The target was an acyl-CoA thioester hydrolase from Bacillales.

Target sequence: MLTQASWFTHPLRVRYQETDQMGVVFHGNYVTWFEIGRTEWIRNAGYSYKEIEANGLLLPVVDLECRYILPARYDDMVIVCTRIGACTPVRVTFESQVRRVGKEEFEAGVFAGSDQLPGELLVEGGTKHVWVNASWQPARLNKVMPELFNLLLTK

Starting nanobody, numbered sequentially along the chain: DVQLVESGGGLVQPGGSLRLSCAASGDTFGDNIFGWYRQAPGKQRELVATIYNDDDTYYADSVKGRFTISRDNAKNTVYLQMNSLRPEDTAVYYCNAEYFVGGRLIDDYWGQGTLVTVSS

The predicted pose of the binder on its target:
């Protein structure tokens, strides 16, 4: 493989309810932001989790890493950055970052195809997932949704 | 808990064949999903082949038709038969085992790797 997966970004303005008594974003909310990033990543690729689930597949998180470097604050302009990591018929890993950006980068909106990210790194990590069927046994994405599997391999 | 030991790597001419072996020890050999990965210098590790609990298989497009993964449950061993080898198959080959309970990846085991060099 001569190319690496590129970043997808989703802008989000930090809401008042996402902050805590210390005046910063509550650490658990970054996990929700990682999920937003993955959801919008797959939608940008032409699918939705609802469509995937209608095909009999679920994608539970089996591992989460989250490293808190700097806090986000109310009304910050951030981008949630998502890209594919490891991908096999049964597993997929997402890499995630949250970065504080300026108005220009924020107003550019959803962006795909970058190997460099603007702004200040606040949080980095990712999630590991397993494809499972309705019986919660590993499912082979290449058998169930081969077009989606091939798409994941090329990102 | 599974331990994996690869063997069978070496130097081979283009068009030649090698068979890699991955001896697995520990409990639950038959419950694991086994795979072979490879990593060429300066490149990311890539999946080559997978064999599932039901002996169904998966192959990367770059090796399909040339490589065959198999296993022998009596010997607790997984094999990768590599035919029609090309210089671009040169890499360190790693055996991998994945153990799942309730749809969750519980453990992910790797061998030490075995070097395959394809050159004249």
């Amino acid at each position: 493989m001569l190319t690496q997966a590129s970043w997808f970004t989703h802008p989000l303005r930090v809401r008042y309810q996402e902050t805590d008594q210390m005046g910063v974003v509550f650490h658990g909310n970054y996990v929700t932001w990682f999920e937003i990033g993955r959801t919008e990543w797959i939608r940008n690729a032409g699918y939705s989790y609802k469509e995937i689930e209608a095909n009999g597949l679920l994608l539970p998180v089996v591992d989460l890493e989250c490293r808190y470097i700097l806090p986000a604050r109310y009304d910050d302009m951030v981008i949630v950055c998502t890209r594919i990591g490891a991908c096999t018929p049964v597993r997929v890993t997402f890499e995630s970052q949250v970065r504080r950006v300026g108005k220009e980068e924020f107003e550019a909106g959803v962006f795909a195809g970058s190997d460099q990210l603007p702004g200040e790194l606040l949080v980095e990590g990712g999630t590991k997932h397993v494809w499972v069927n309705a019986s919660w046994q590993p499912a082979r994405l290449n058998k169930v949704m081969p077009e989606l599997f091939n798409l994941l391999l090329t990102k | 808990d599974v331990q994996l030991v690869e063997s069978g790597g070496g130097l081979v001419q283009p068009g030649g064949s090698l068979r890699l072996s991955c001896a697995a020890s520990g409990d639950t050999f038959g419950d694991n999903i086994f795979g072979w990965y490879r990593q060429a210098p300066g490149k990311q590790r890539e999946l080559v082949a997978t064999i599932y609990n039901d002996d169904d298989t998966y192959y990367a497009d770059s090796v399909k038709g040339r490589f065959t993964i198999s296993r022998d449950n009596a010997k607790n061993t997984v094999y990768l038969q590599m035919n029609s080898l090309r210089p671009e198959d040169t890499a360190v080959y790693y055996c991998n085992a994945e153990y799942f309970v309730g749809g969750r990846l519980i453990d992910d085991y790797w061998g030490q790797g075995t070097l395959v060099t394809v050159s004249s």

All structures and binding outcomes here came from prediction, and nothing was measured.

## Candidate 1

The binder's Gly103, in CDR3, was changed to Met. Its backbone had hydrogen-bonded to that of target Trp136. The predicted effect was negative, and the starting design remained the baseline. No reliable pose emerged, perhaps because this loop position needed glycine's small size or backbone freedom.

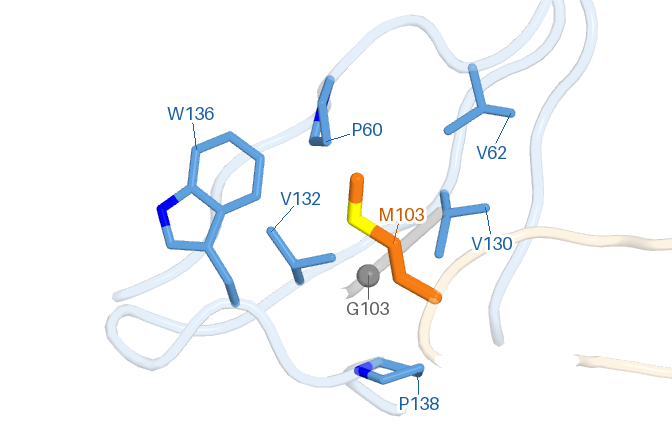
Gly103 to Met near target Val132 and Trp136, with the old side chain gray, the new one orange and target residues blue. Only one of the repeated predictions is pictured each time, with dashes for its possible hydrogen bonds; the discussion ignores those that don't recur across predictions.

## Candidate 2

Two CDR2 substitutions came together: Tyr52 to Ser and Asp54 to Phe. Tyr52 had packed against target Pro89, Val90 and Arg140, and Asp54 had formed a salt bridge with that arginine. The pair had a negative predicted effect. The binder could not be placed confidently, and either the missing ring or the missing charge could have been responsible.

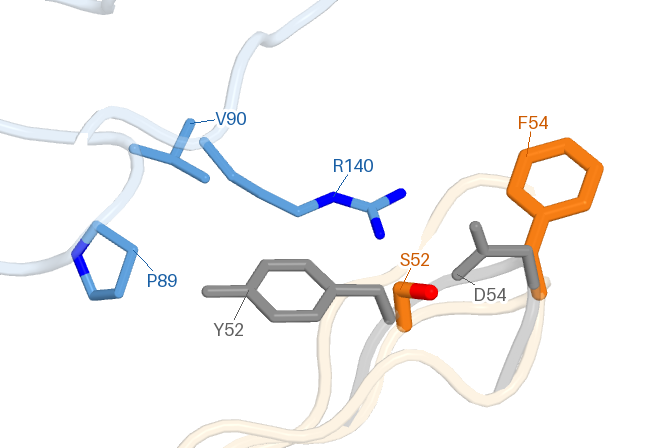
Tyr52 to Ser and Asp54 to Phe, overlaid on the baseline pose beside target Pro89, Val90 and Arg140.

## Candidate 3

Tyr52 to Asp replaced the ring lying against target Pro89, Val90 and Arg140. The predicted effect was negative, and the pose was uncertain. Although an acid can pair with arginine, this short, charged side chain was probably a poor cover for the nonpolar proline and valine.

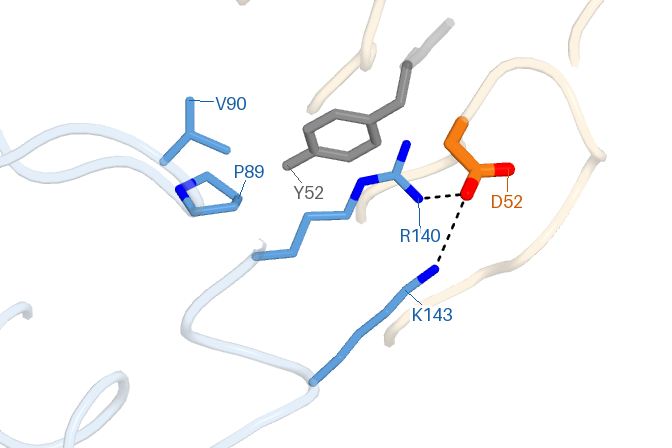
Tyr52 to Asp beside target Pro89, Val90, Arg140 and Lys143.

## Candidate 4

Tyr52 to Val put a small hydrophobic residue where the ring had met target Pro89, Val90 and Arg140. In the prediction, the effect was negative. No dependable pose was found, suggesting that nonpolar character was not enough without the ring's reach and flat face.

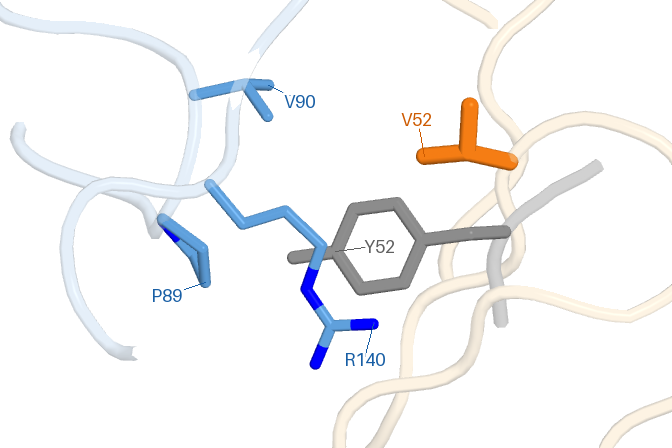
Tyr52 to Val near target Pro89, Val90 and Arg140.

## Candidate 5

Asp56 to Ser removed a CDR2 acid that had formed salt bridges with target Arg140 and Lys143. Its predicted effect proved negative. The binder's placement became uncertain, plausibly because neutral serine could not balance those two positive charges.

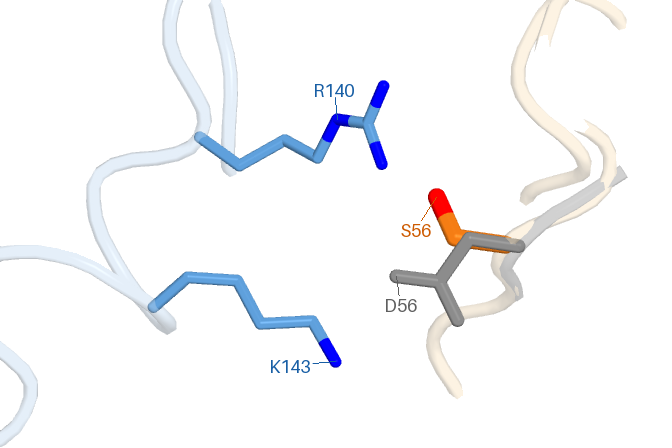
Asp56 to Ser, overlaid on the baseline pose beside target Arg140 and Lys143.

## Candidate 6

Tyr52 to Phe took the hydroxyl off the ring contacting target Pro89, Val90 and Arg140. The predicted effect was positive, and this became the baseline. Phe52 kept the Pro89 and Arg140 contacts but not Val90, while the binder's Phe100 stopped packing on target Arg91. The ring seemed to be what mattered, though the contacts did not explain the gain.

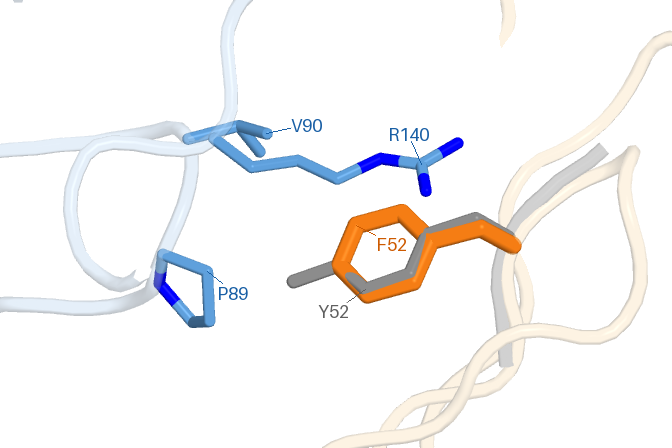
Tyr52 to Phe against target Pro89, Val90 and Arg140.

## Candidate 7

Asp54 to Leu was combined with Gly102 to Pro in CDR3. The aspartate had paired with target Arg140, and the glycine had grazed target Trp136. Together they had a negative predicted effect.

Neither new residue made steady contact, and the pose shifted. The binder's Leu105 picked up target Val62 and Trp136, and its Ile106 reached target Arg91. However, Phe100 left target Val130, and Gly103 lost its backbone hydrogen bond. The lost charge, a stiffer loop or both may have been the cause.

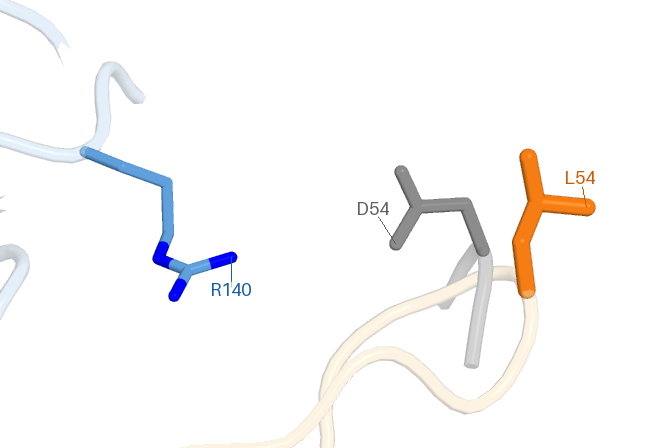
Asp54 to Leu near target Arg140.

## Candidate 8

Phe52, which rested on target Pro89 and Arg140, was changed to Leu. The predicted effect was strongly negative, with no trustworthy pose. Leucine is bulky and hydrophobic but not flat, so the site likely favored an aromatic face against proline and arginine.

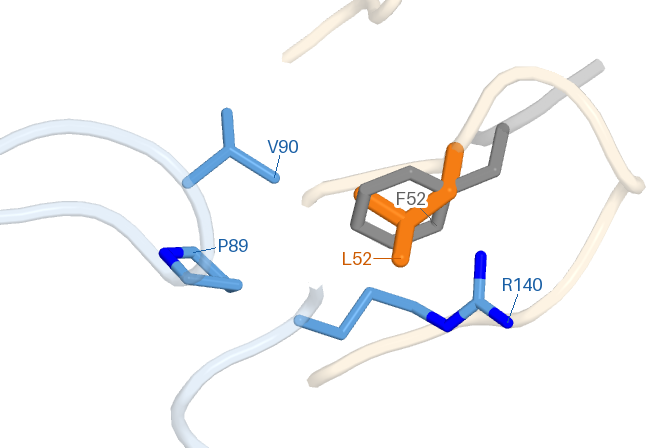
Phe52 to Leu beside target Pro89, Val90 and Arg140.

## Candidate 9

Gly103 to His altered the residue whose backbone bonded to target Trp136. The predicted effect came out negative. His103 packed on target Val132 and Trp136 in place of that bond. Elsewhere, the binder's Tyr58, Phe100 and Leu105 gained contacts with target Asn142, Val90 and Arg91, respectively. As with methionine, the added packing may not have been worth giving up glycine's flexibility.

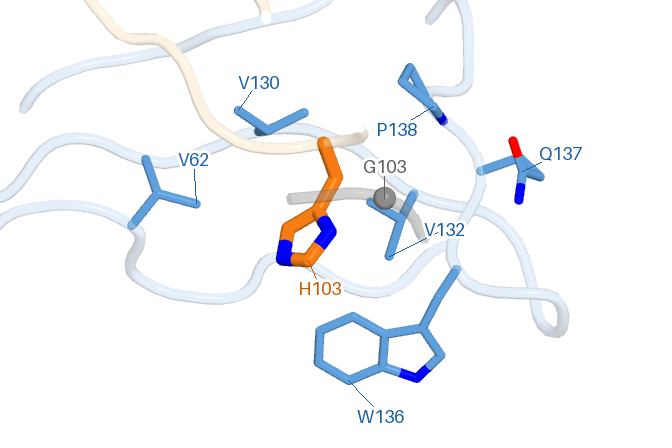
Gly103 to His near target Val132, Trp136 and Pro138.

## Candidate 10

Phe100 to Ile and Asp107 to Gly were made together in CDR3. Phe100 had packed on target Val130 and Pro138, whereas Asp107 had no steady contact. With a positive predicted effect, both were carried into the baseline.

Ile100 kept both contacts, Gly107 had no lasting partner, and the binder's Leu105 gained target Val62. A more compact hydrophobe or a more flexible loop may have helped CDR3 settle, but neither substitution was tested alone.

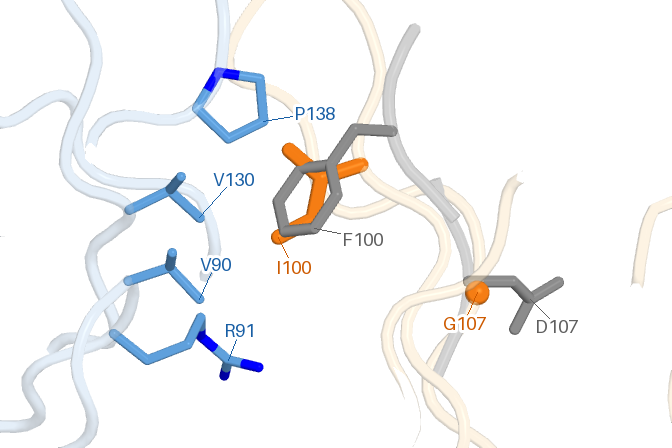
Phe100 to Ile and Asp107 to Gly, with target Val90, Arg91, Val130 and Pro138.

## Candidate 11

Tyr58 to Phe in CDR2 accompanied Arg104 to Asn in CDR3. The tyrosine had packed on target Pro89 and Phe149, and the arginine had brushed target Val62. Their joint predicted effect was negative. Both replacements kept the same contacts, leaving the decline unexplained.

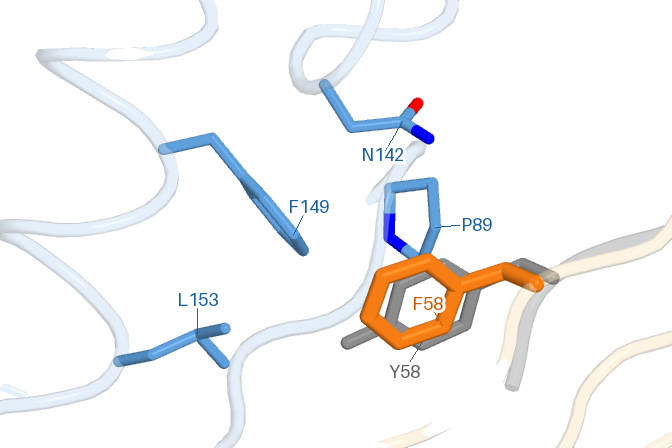
Tyr58 to Phe beside target Pro89, Asn142 and Phe149.

## Candidate 12

Ile33 to Asn changed a CDR1 residue that had only lightly touched target Val90. The effect was predicted to be positive, making this the new baseline. Asn33 had no steady contact, but the binder's Ile100 now packed on Val90, possibly using the freed space. Gly103 lost its hydrogen bond to target Trp136, so that bond appeared dispensable.

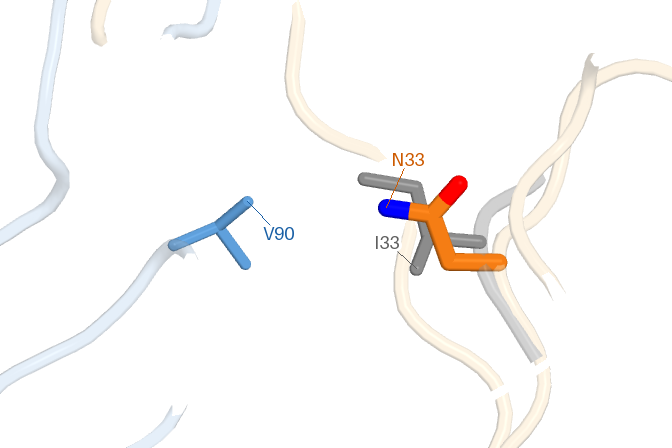
Ile33 to Asn near target Val90.

## Candidate 13

Asp56 to Trp was paired with Tyr58 to Val. The acid had bridged target Arg140 and Lys143, and the ring had covered target Pro89 and Phe149. A large negative effect was predicted, and no convincing pose remained. Losing the charge had already been unfavorable with Ser56, and tryptophan's bulk or valine's shorter reach may have added to the cost.

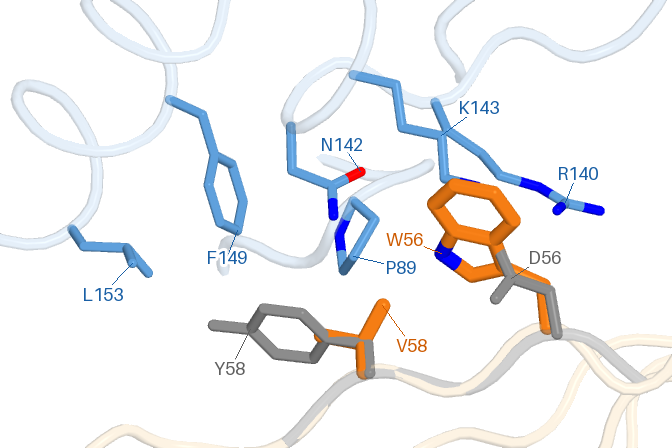
Asp56 to Trp and Tyr58 to Val, overlaid on the baseline pose near target Pro89, Arg140, Lys143 and Phe149.

## Candidate 14

Gly30 to Thr altered a CDR1 position with no steady target contact. The predicted effect was roughly neutral, and the baseline stayed. Thr30 found no partner either, consistent with a position outside the interface.

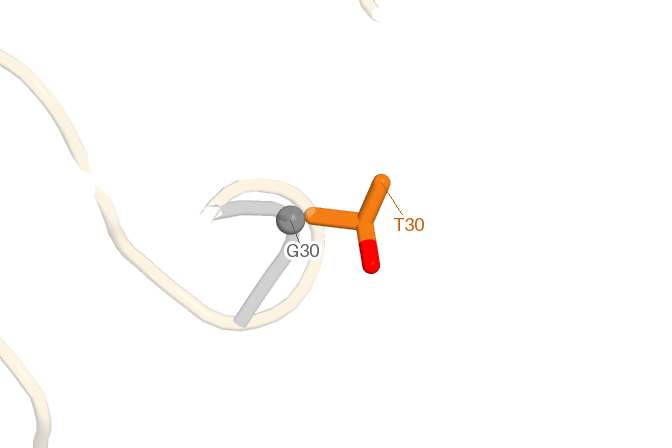
Gly30 to Thr, with no target residue close enough to draw.

## Candidate 15

Leu105 to Phe enlarged a CDR3 side chain that packed on target Val62 and Arg91. Here the predicted effect was strongly negative. Phe105 kept both partners, and the binder's Ile100 also reached Arg91, so the contacts did not account for the drop. The rigid ring may have fitted poorly against these strand residues.

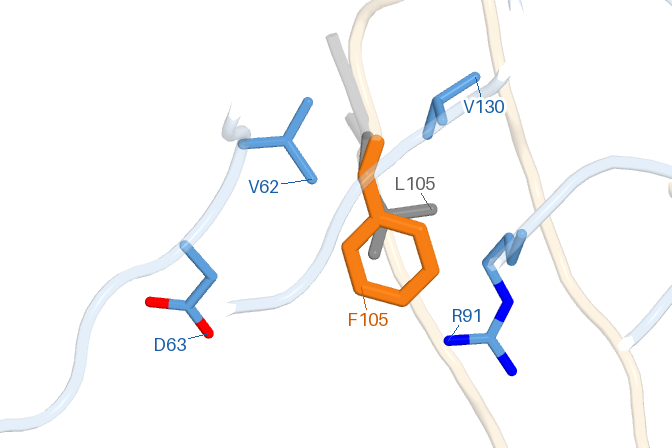
Leu105 to Phe beside target Val62, Asp63, Arg91 and Val130.

## Candidate 16

Gly30 to Thr was tried with Asn32 to Tyr, both at CDR1 positions lacking steady target contact. The predicted effect was essentially nil, and neither was kept. Even the large tyrosine found no lasting partner, suggesting that this stretch lay too far from the target.

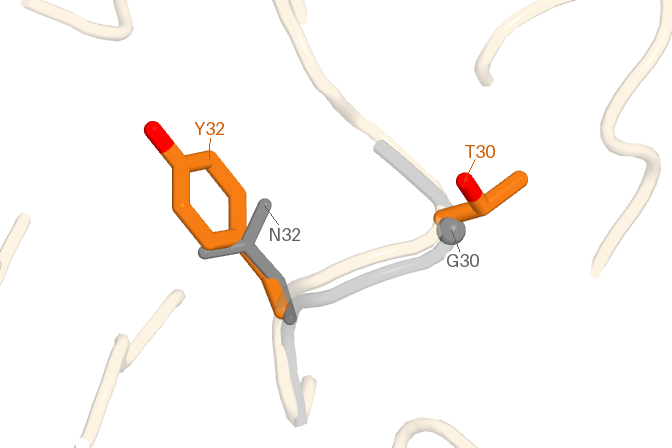
Gly30 to Thr and Asn32 to Tyr, with no target residue within drawing range.

## Candidate 17

Asp108 to Asn neutralized a CDR3 residue that had formed a salt bridge with target Arg91. The substitution carried a negative predicted effect and was dropped. Asn108 only grazed the arginine. Because the two side chains are similar in size, the lost charge was the likely reason.

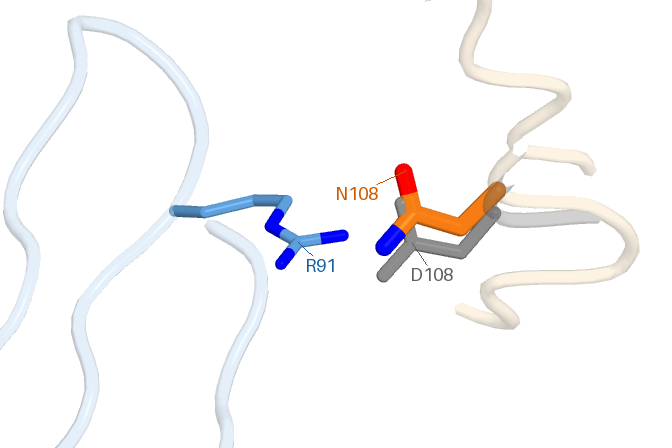
Asp108 to Asn beside target Arg91.

## Final design and target preferences

Candidate 12 was the best overall, carrying Ile33 to Asn, Tyr52 to Phe, Phe100 to Ile and Asp107 to Gly. It was predicted to be far better than the start, with moderate confidence in its interface.

Final sequence: DVQLVESGGGLVQPGGSLRLSCAASGDTFGDNNFGWYRQAPGKQRELVATIFNDDDTYYADSVKGRFTISRDNAKNTVYLQMNSLRPEDTAVYYCNAEYIVGGRLIGDYWGQGTLVTVSS

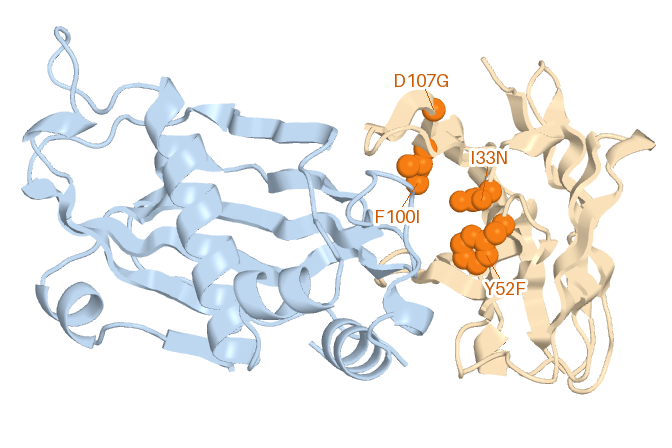
The final complex, with the target pale blue, the binder pale orange and the changed side chains as orange spheres.

The predictions favored acids facing the target's basic residues: binder Asp54 and Asp56 at Arg140, Asp56 also at Lys143, and Glu98 and Asp108 at Arg91. Single substitutions supported this at positions 56 and 108. Asp54 was changed only in pairs, and Glu98 was never varied.

The modelled interface also called for well-shaped nonpolar packing. Binder position 52 needed an aromatic ring against target Pro89 and Arg140, preferably Phe, while Tyr58 covered target Pro89 and Phe149. In CDR3, Ile100 fitted target Val90, Val130 and Pro138, and Leu105 suited target Val62 and Arg91. The framework's Gln44 and Leu47 touched target Gln4 and Thr88, respectively, but went untested.

In CDR1, the predictions preferred Asn to Ile at position 33 and were indifferent to the changes at 30 and 32. They argued against neutralizing the interface acids, removing the ring at 52, enlarging Leu105 to Phe, or replacing Gly103 with a bulky residue.